# Nanobody mutations against quinol monooxygenase from Halobacteria

Target, quinol monooxygenase: MWPELSKIVLHASFPIDPDRRDEALELVDDLVEQSQAEDGMIEYRATTDVQDSNVIRFFEQYEDAEAFESHTETAHFQEFEAALPDLLAGEPEVIRFDIDSATELEL

Starting nanobody, numbered sequentially along the chain: QVQLVESGGGLVQPGGSLRLSCAASGFTAGPYSHYWVRQAPGKGPEWLSHMSRKGDTTKYTDSVKGRFTISRDNAKNTLYLQMNSLKPDDTAVYYCVALNVYTRFKFYWGQGTQVTVSS

Structure prediction before any mutation:
């Protein structure tokens, strides 16, 4: 039997139209800022891929499934969802992990 | 399996109105947000309108704001686009599109319905 709580991790990749990259980065920057303030948000980060600067990658970690579902209902997520299709060069890829624990390693 | 079928297109004079319908199957209730998209000859797709999963938030691109209205009838599993004050530039194939907000950002497209605005 699994523990009663599990953390949710998402890894996503969003290929962006090179001609619309600056606009996409502004949209994502606003999304990240507001998402980091959500209840149950452990980590919400967006980066560009070193091997392809037109791919935006999301790393997300939620306290539980309820926090993940609530994120999709926020105003800032809805703004992102409405605007993003015009900026994409291809279909996003998203992987969800249900994890038992996360430990920060000492250097 | 998600299936979307558009209808209601046709020939209309400038200044006229049409209501497009999108009959959906495979998602009677669920995690889907919705878009209307059009593609005119020789142009890329234009994403016109978005409705959130719960239907409480709608957005429109500037070219149609104030003239077009997205709506949904959950009992009939049908999405609508009311188009008023139509112009020749609105001539295009119109598609409804659904997106599952929970599992992945895959877009499910209908087959399209032609709208022609001409005098």
């Amino acid at each position: 039997m699994w523990p009663e709580l599990s953390k949710i991790v998402l890894h996503a990749s969003f290929p962006i139209d090179p001609d619309r990259r600056d606009e996409a980065l502004e949209l994502v920057d606003d999304l990240v800022e507001q998402s980091q303030a959500e209840d149950g948000m452990i980590e919400y980060r967006a980066t560009t891929d070193v091997q392809d600067s037109n791919v935006i990658r999301f790393f997300e970690q939620y306290e539980d499934a309820e926090a993940f579902e609530s994120h999709t209902e926020t105003a800032h997520f809805q703004e992102f969802e409405a605007a993003l299709p015009d900026l994409l060069a291809g279909e996003p890829e998203v992987i969800r992990f249900d994890i038992d624990s996360a430990t920060e390693l000492e250097l | 399996q998600v299936q979307l079928v558009e209808s209601g297109g046709g020939l209309v004079q400038p200044g006229g109105s049409l209501r497009l319908s999108c009959a959906a199957s495979g998602f009677t209730a669920g995690p889907y947000s919705h878009y209307w998209v059009r593609q005119a000859p020789g142009k890329g797709p234009e994403w016109l309108s978005h409705m959130s999963r719960k239907g409480d938030t709608t957005k429109y691109t500037d070219s149609v704001k104030g003239r077009f209205t997205i709506s949904r009838d959950n009992a009939k599993n049908t999405l609508y686009l009311q188009m008023n004050s139509l112009k020749p530039d609105d001539t295009a194939v119109y598609y409804c599109v659904a997106l599952n907000v929970y599992t992945r950002f895959k877009f499910y497209w209908g087959q399209g319905t032609q709208v022609t605005v001409s005098s």

All structures and binding outcomes described here came from computation, and none was measured.

## Lysine 54 to arginine

Arginine at this CDR2 position left predicted binding essentially unchanged. Lys54 had rested against target Glu73 and formed a salt bridge with it. Arg54 kept both interactions and also paired with target Glu69, but the extra bridge brought no evident benefit. The starting nanobody remained the working design.

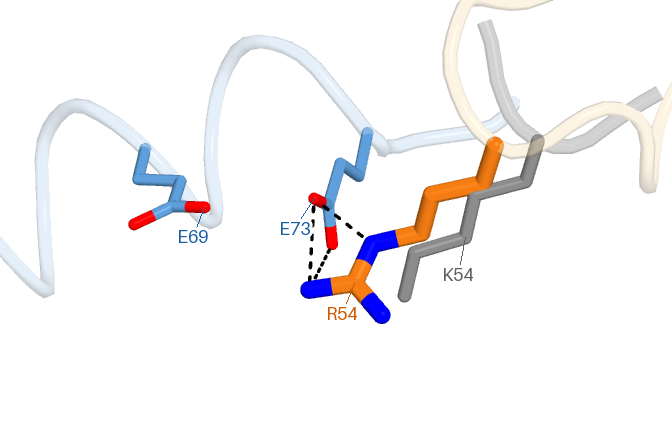
Lysine 54 to arginine beside target Glu69 and Glu73, with the old side chain gray, the new one orange and target residues blue. Each close-up shows one of several predicted models, with close polar atoms joined by dashes; the description keeps to bonds found in a majority of the models.

## Histidine 50 to isoleucine

Isoleucine at position 50 caused a large predicted loss and was dropped. In CDR2, His50 had hydrogen-bonded to target Glu81 while lying against Glu81 and Ala82. The variant could not be placed reliably on the target. Isoleucine has no polar side-chain atoms, so losing that bond is a plausible cause, as is its branched shape.

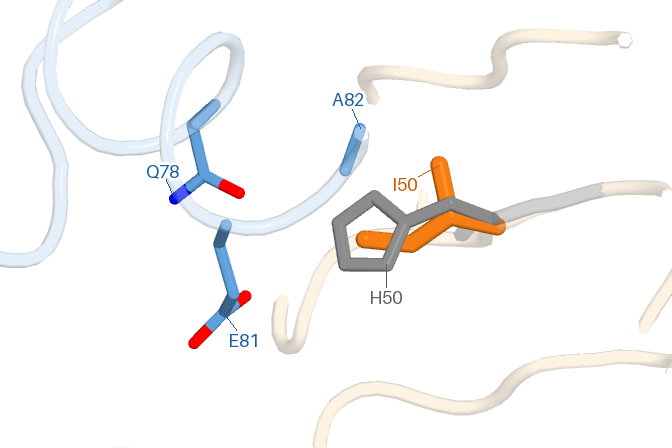
Histidine 50 to isoleucine, overlaid on the earlier pose near target Gln78, Glu81 and Ala82.

## Tyrosine 35 to lysine and histidine 50 to tyrosine

Predicted binding was sharply reduced by this pair, and neither mutation was kept. Tyr35 in CDR1 had hydrogen-bonded to the backbone of target Glu81 and leaned on Pro85, so two partners of Glu81 changed at once. No dependable binding pose emerged. Lysine lacks a ring to lay against proline, and tyrosine may be too long to replace histidine, but their effects could not be separated.

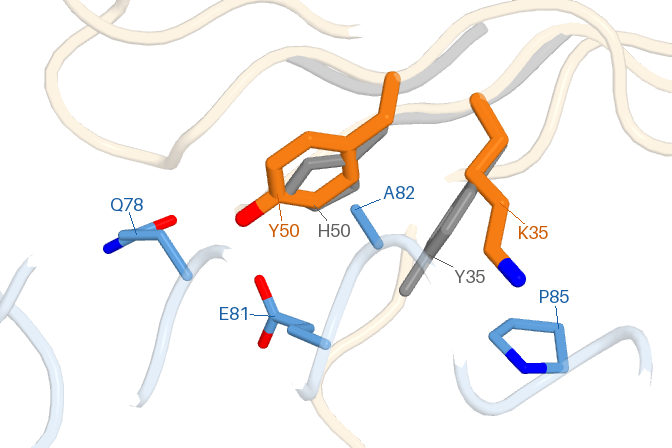
Tyrosine 35 to lysine and histidine 50 to tyrosine, overlaid on the earlier pose near target Gln78, Glu81, Ala82 and Pro85.

## Lysine 59 to arginine, valine 101 to leucine, phenylalanine 105 to isoleucine and phenylalanine 107 to threonine

Together these mutations gave a large predicted loss and were discarded. Binder Lys59 had formed a salt bridge with target Glu79. In CDR3, Val101 had touched target Thr72 and Phe77, Phe105 had covered target Phe14, Pro92 and Val94, and Phe107 had met target Pro85 and Leu88. The variant's placement was uncertain. Removing both aromatic rings may have left this mostly nonpolar surface poorly covered.

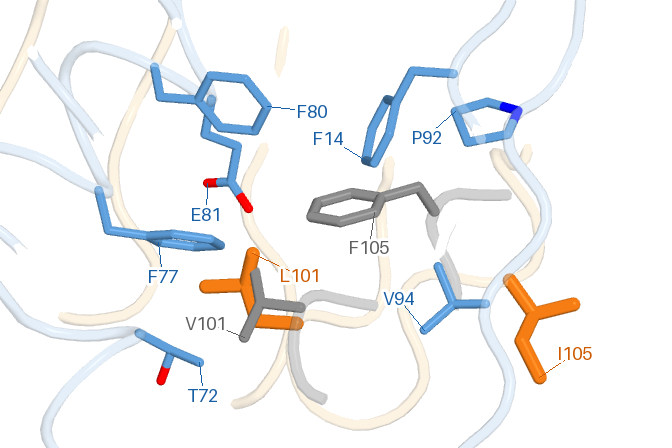
Phenylalanine 105 to isoleucine and valine 101 to leucine, superimposed on the earlier pose near target Phe14, Thr72, Phe77, Pro92 and Val94.

## Serine 33 to histidine

Histidine at this CDR1 position greatly reduced predicted binding, so serine stayed. The small Ser33 had hydrogen-bonded to target Glu81, whereas the variant yielded no trustworthy complex. Histidine can also donate a hydrogen bond, which suggests that the difficulty was fitting its ring so close to the target helix.

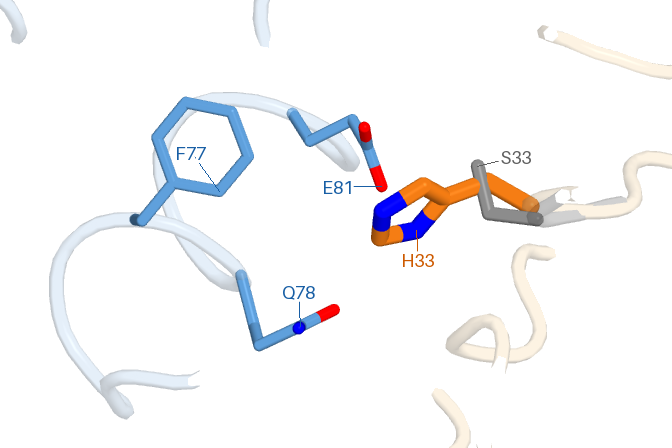
Serine 33 to histidine, overlaid on the earlier pose near target Phe77, Gln78 and Glu81.

## Alanine 29 to isoleucine

Isoleucine at position 29 improved predicted binding and entered the working design. Neither the old nor the new CDR1 residue made a persistent contact with the target, so the contacts did not explain the gain. An effect on the loop's own shape is one possibility.

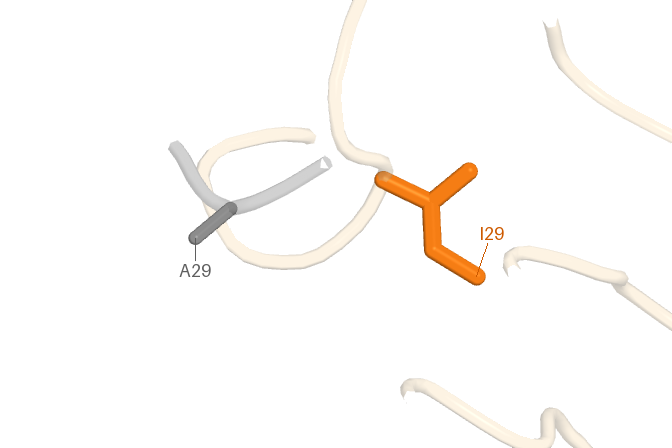
Alanine 29 to isoleucine, with the old binder overlaid on the new pose and no target residue near enough to draw.

## Tyrosine 35 to arginine, aspartate 56 to glutamate, tyrosine 102 to asparagine and phenylalanine 105 to leucine

A large predicted loss followed these mutations, and none was retained. In the working design, Tyr102 lay against target Phe68 and Glu69, Phe105 reached target Leu84 as well as its earlier partners, and Asp56 had no lasting contact. The variant had no reliable pose. Replacing the rings at binder positions 35, 102 and 105 probably disrupted packing, although no single mutation could be blamed.

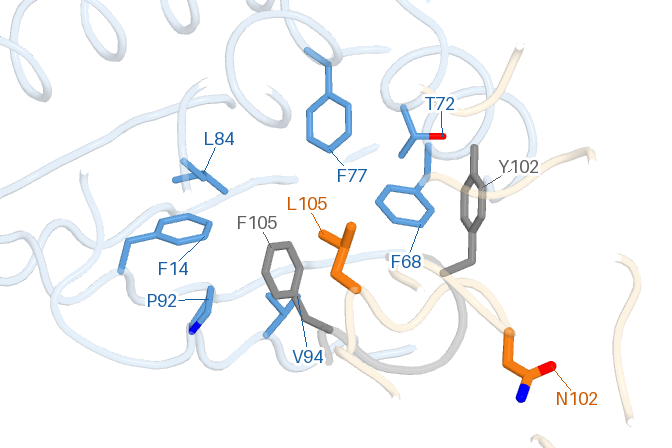
Phenylalanine 105 to leucine and tyrosine 102 to asparagine, with target Phe14, Phe68, Leu84, Pro92 and Val94.

## Tyrosine 102 to phenylalanine

With phenylalanine at position 102, predicted binding was about the same, and the mutation was not adopted. This CDR3 ring still met target Phe68 and Glu69 and now touched Thr72 too. The tyrosine hydroxyl therefore seemed to contribute little.

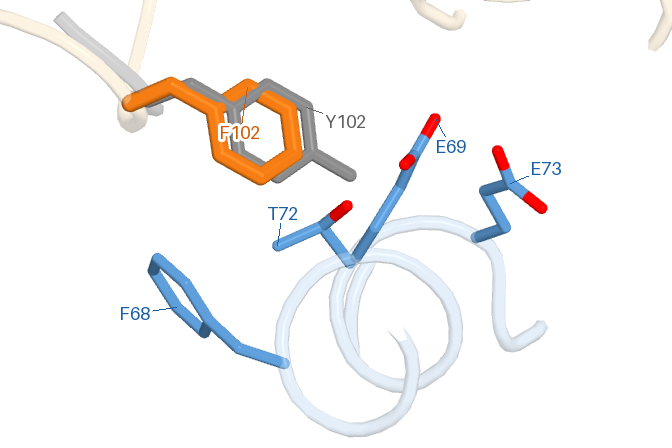
Tyrosine 102 to phenylalanine beside target Phe68, Glu69, Thr72 and Glu73.

## Tyrosine 35 to phenylalanine and serine 52 to asparagine

This pair reduced predicted binding by a wide margin and was set aside. Binder Phe35 stayed against target Pro85 and also touched Ala82, but without a hydroxyl it lost the hydrogen bond to the Glu81 backbone. Binder Asn52 contacted target Gln78, as serine had. The missing bond is the more visible explanation, though the larger residue at position 52 may also have mattered.

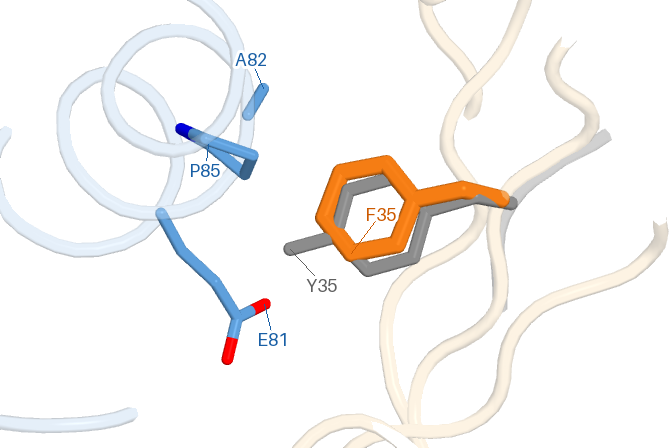
Tyrosine 35 to phenylalanine beside target Glu81, Ala82 and Pro85.

## Aspartate 56 to asparagine and tyrosine 102 to leucine

These mutations produced a predicted gain, and both joined Ile29 in the working design. Binder Leu102 sat against target Phe68, Glu69 and Thr72, while position 56 still had no stable partner. Phenylalanine had reached the same residues without benefit, so touching Thr72 was unlikely to be the whole reason. Leucine may have fitted better, or removing a negative charge may have helped near this acidic surface.

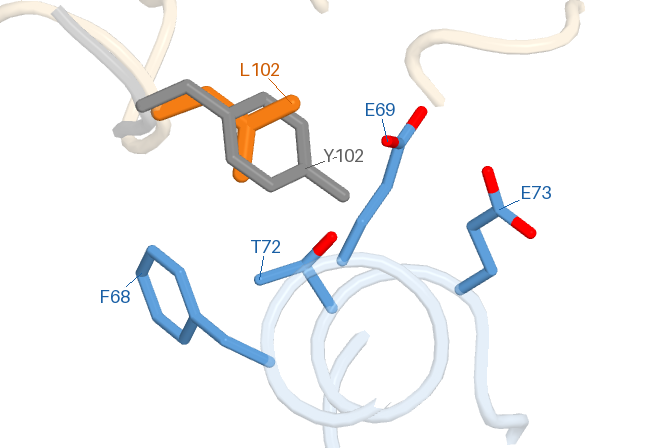
Tyrosine 102 to leucine beside target Phe68, Glu69, Thr72 and Glu73.

## Tyrosine 35 to tryptophan, histidine 50 to leucine, lysine 59 to tyrosine and lysine 106 to tyrosine

Predicted binding was greatly reduced in this variant, which was not carried forward. Binder Trp35 and Leu50 both lay against target Glu81 and Ala82, but neither kept its predecessor's hydrogen bond. Binder Tyr59 touched target Gln78, Glu79 and Ala82 without the salt bridge, and Tyr106 rested on target Glu91, which lysine had only grazed.

Elsewhere, binder Thr57 gained a hydrogen bond to target Gln78, while Trp47 and Phe107 lost contact with target Asp86 and Leu88, respectively. The added packing apparently could not make up for the lost polar interactions.

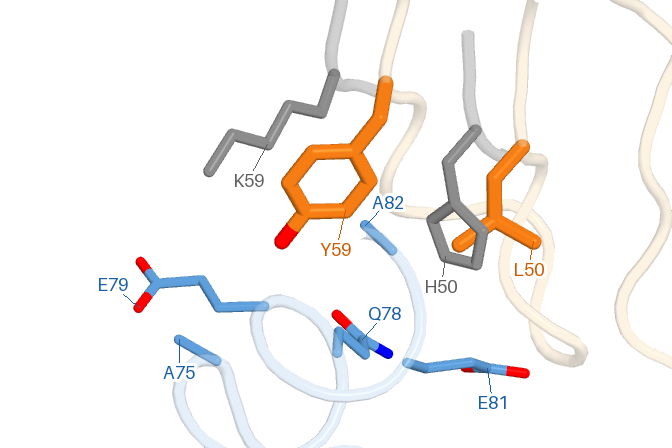
Lysine 59 to tyrosine and histidine 50 to leucine, with target Gln78, Glu79, Glu81 and Ala82.

## Threonine 28 to alanine and threonine 57 to phenylalanine

The two mutations left predicted binding roughly unchanged, and the working design stayed as it was. Binder position 28 had no persistent target contact in either form. In CDR2, Phe57 reached target Gln78 and Glu79, where threonine had made no regular contact, but this gave no net advantage in this pairing.

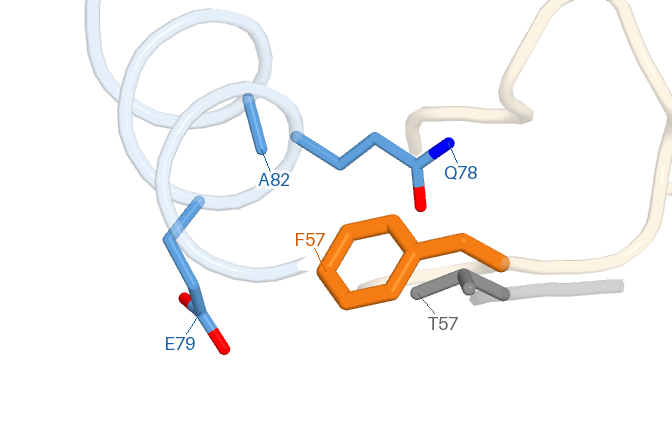
Threonine 57 to phenylalanine beside target Gln78, Glu79 and Ala82.

## Tyrosine 35 to isoleucine and phenylalanine 105 to arginine

This variant suffered a large predicted loss and was rejected. Its position on the target could not be established. Binder Ile35 could not supply tyrosine's hydrogen bond to the target Glu81 backbone, and Arg105 would bring a charge to the nonpolar patch of target Phe14, Leu84, Pro92 and Val94. Either could account for the loss.

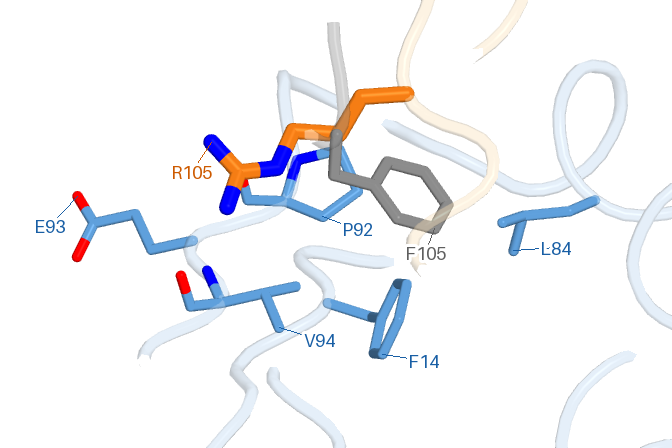
Phenylalanine 105 to arginine, overlaid on the earlier pose near target Phe14, Leu84, Pro92 and Val94.

## Serine 33 to alanine, threonine 57 to phenylalanine, asparagine 100 to aspartate and threonine 103 to glutamate

Predicted binding improved with this set, and all four mutations entered the working design. Binder Ala33 traded serine's hydrogen bond for simple packing against target Glu81, consistent with small size mattering more there than the hydroxyl. Phe57 again met target Gln78 and Glu79, while CDR3 positions 100 and 103 had no lasting partners before or after.

Binder Arg53 also gained a hydrogen bond to the backbone of target Glu69, and Phe107 reached target Pro92. These changes suggest a subtle resettling of the interface, but the gain could not be assigned to any one mutation.

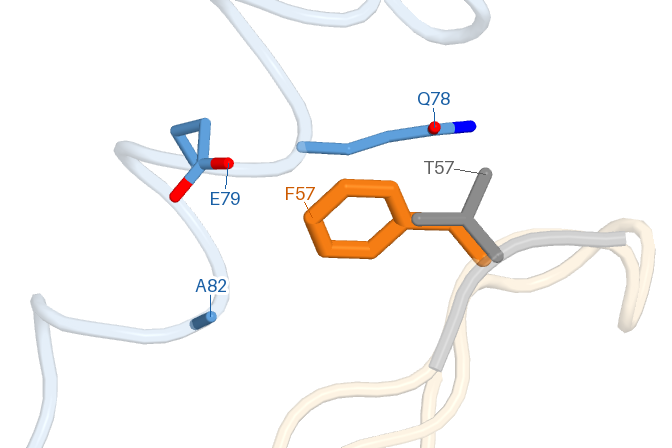
Threonine 57 to phenylalanine in this variant, with target Gln78, Glu79 and Ala82.

## Phenylalanine 57 to methionine and phenylalanine 107 to tryptophan

Predicted binding was reduced, so both phenylalanines stayed. Binder Met57 kept the contacts with target Gln78 and Glu79, and Trp107 added target Leu84 to Pro85, Leu88 and Pro92. However, framework Trp47 lost touch with target Asp86. The bulkier ring may have shifted the binder, or flexible methionine may have packed less well.

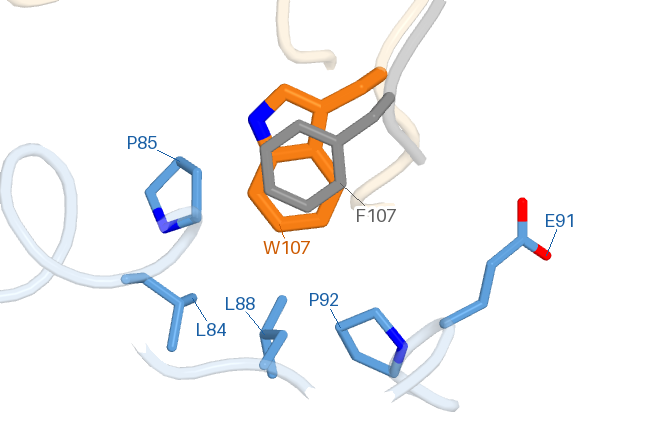
Phenylalanine 107 to tryptophan beside target Leu84, Pro85, Leu88 and Pro92.

## Tyrosine 35 to leucine, serine 52 to glutamate, lysine 59 to phenylalanine and phenylalanine 107 to tyrosine

The result was a large predicted loss, and none of these mutations was adopted. No credible complex was found. Binder Leu35 and Phe59 lacked the groups that had bonded to target Glu81 and Glu79. Binder Glu52 would also face an acidic helix, and Tyr107 would add a hydroxyl near nonpolar residues, so several causes were possible.

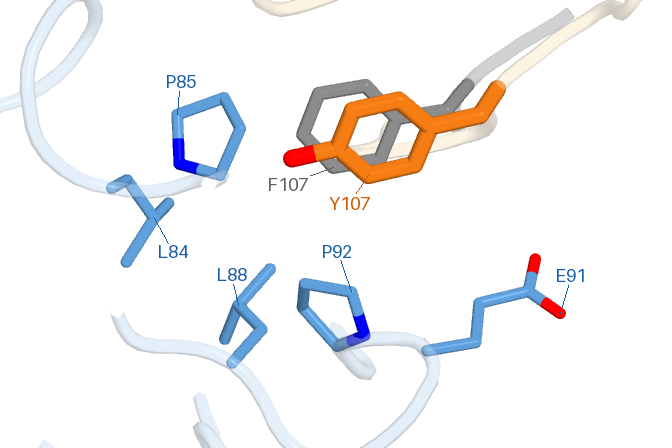
Phenylalanine 107 to tyrosine, with target Leu84, Pro85, Leu88 and Pro92.

## The final design

The best design carried Ile29, Ala33, Asn56, Phe57, Asp100, Leu102 and Glu103. Its predicted binding was greatly improved over the starting nanobody, and its interface was modelled with confidence.

Final nanobody: QVQLVESGGGLVQPGGSLRLSCAASGFTIGPYAHYWVRQAPGKGPEWLSHMSRKGNFTKYTDSVKGRFTISRDNAKNTLYLQMNSLKPDDTAVYYCVALDVLERFKFYWGQGTQVTVSS

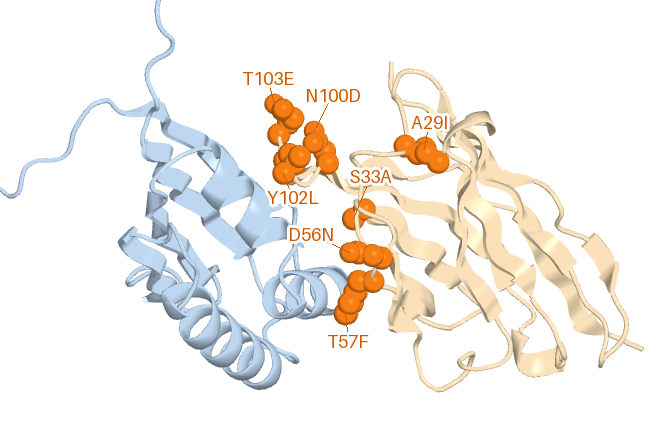
The final complex, with the target pale blue, the binder pale orange and side chains that differ from the start as orange spheres.

## What this target wants from a binder

Around target Glu81, the predictions favored hydrogen bonds from binder Tyr35 and His50 and a small residue at position 33. They also favored keeping the positive charges of binder Arg53 and Lys54 opposite target Glu73, and Lys59 opposite target Glu79, although these were not removed individually.

The nonpolar surface formed by target Phe14, Leu84, Pro85, Leu88, Pro92 and Val94 suited phenylalanines at binder positions 105 and 107, with Trp47 alongside. Binder Val101 and Leu102 supplied aliphatic packing near target Thr72, and small Ser52 and aromatic Phe57 met target Gln78.

The predictions argued against bulk at position 33, against trading polar bonds for extra packing, and against replacing the CDR3 phenylalanines. Only the losses at positions 33 and 50 were isolated by single mutations, so the rest of this advice is less certain.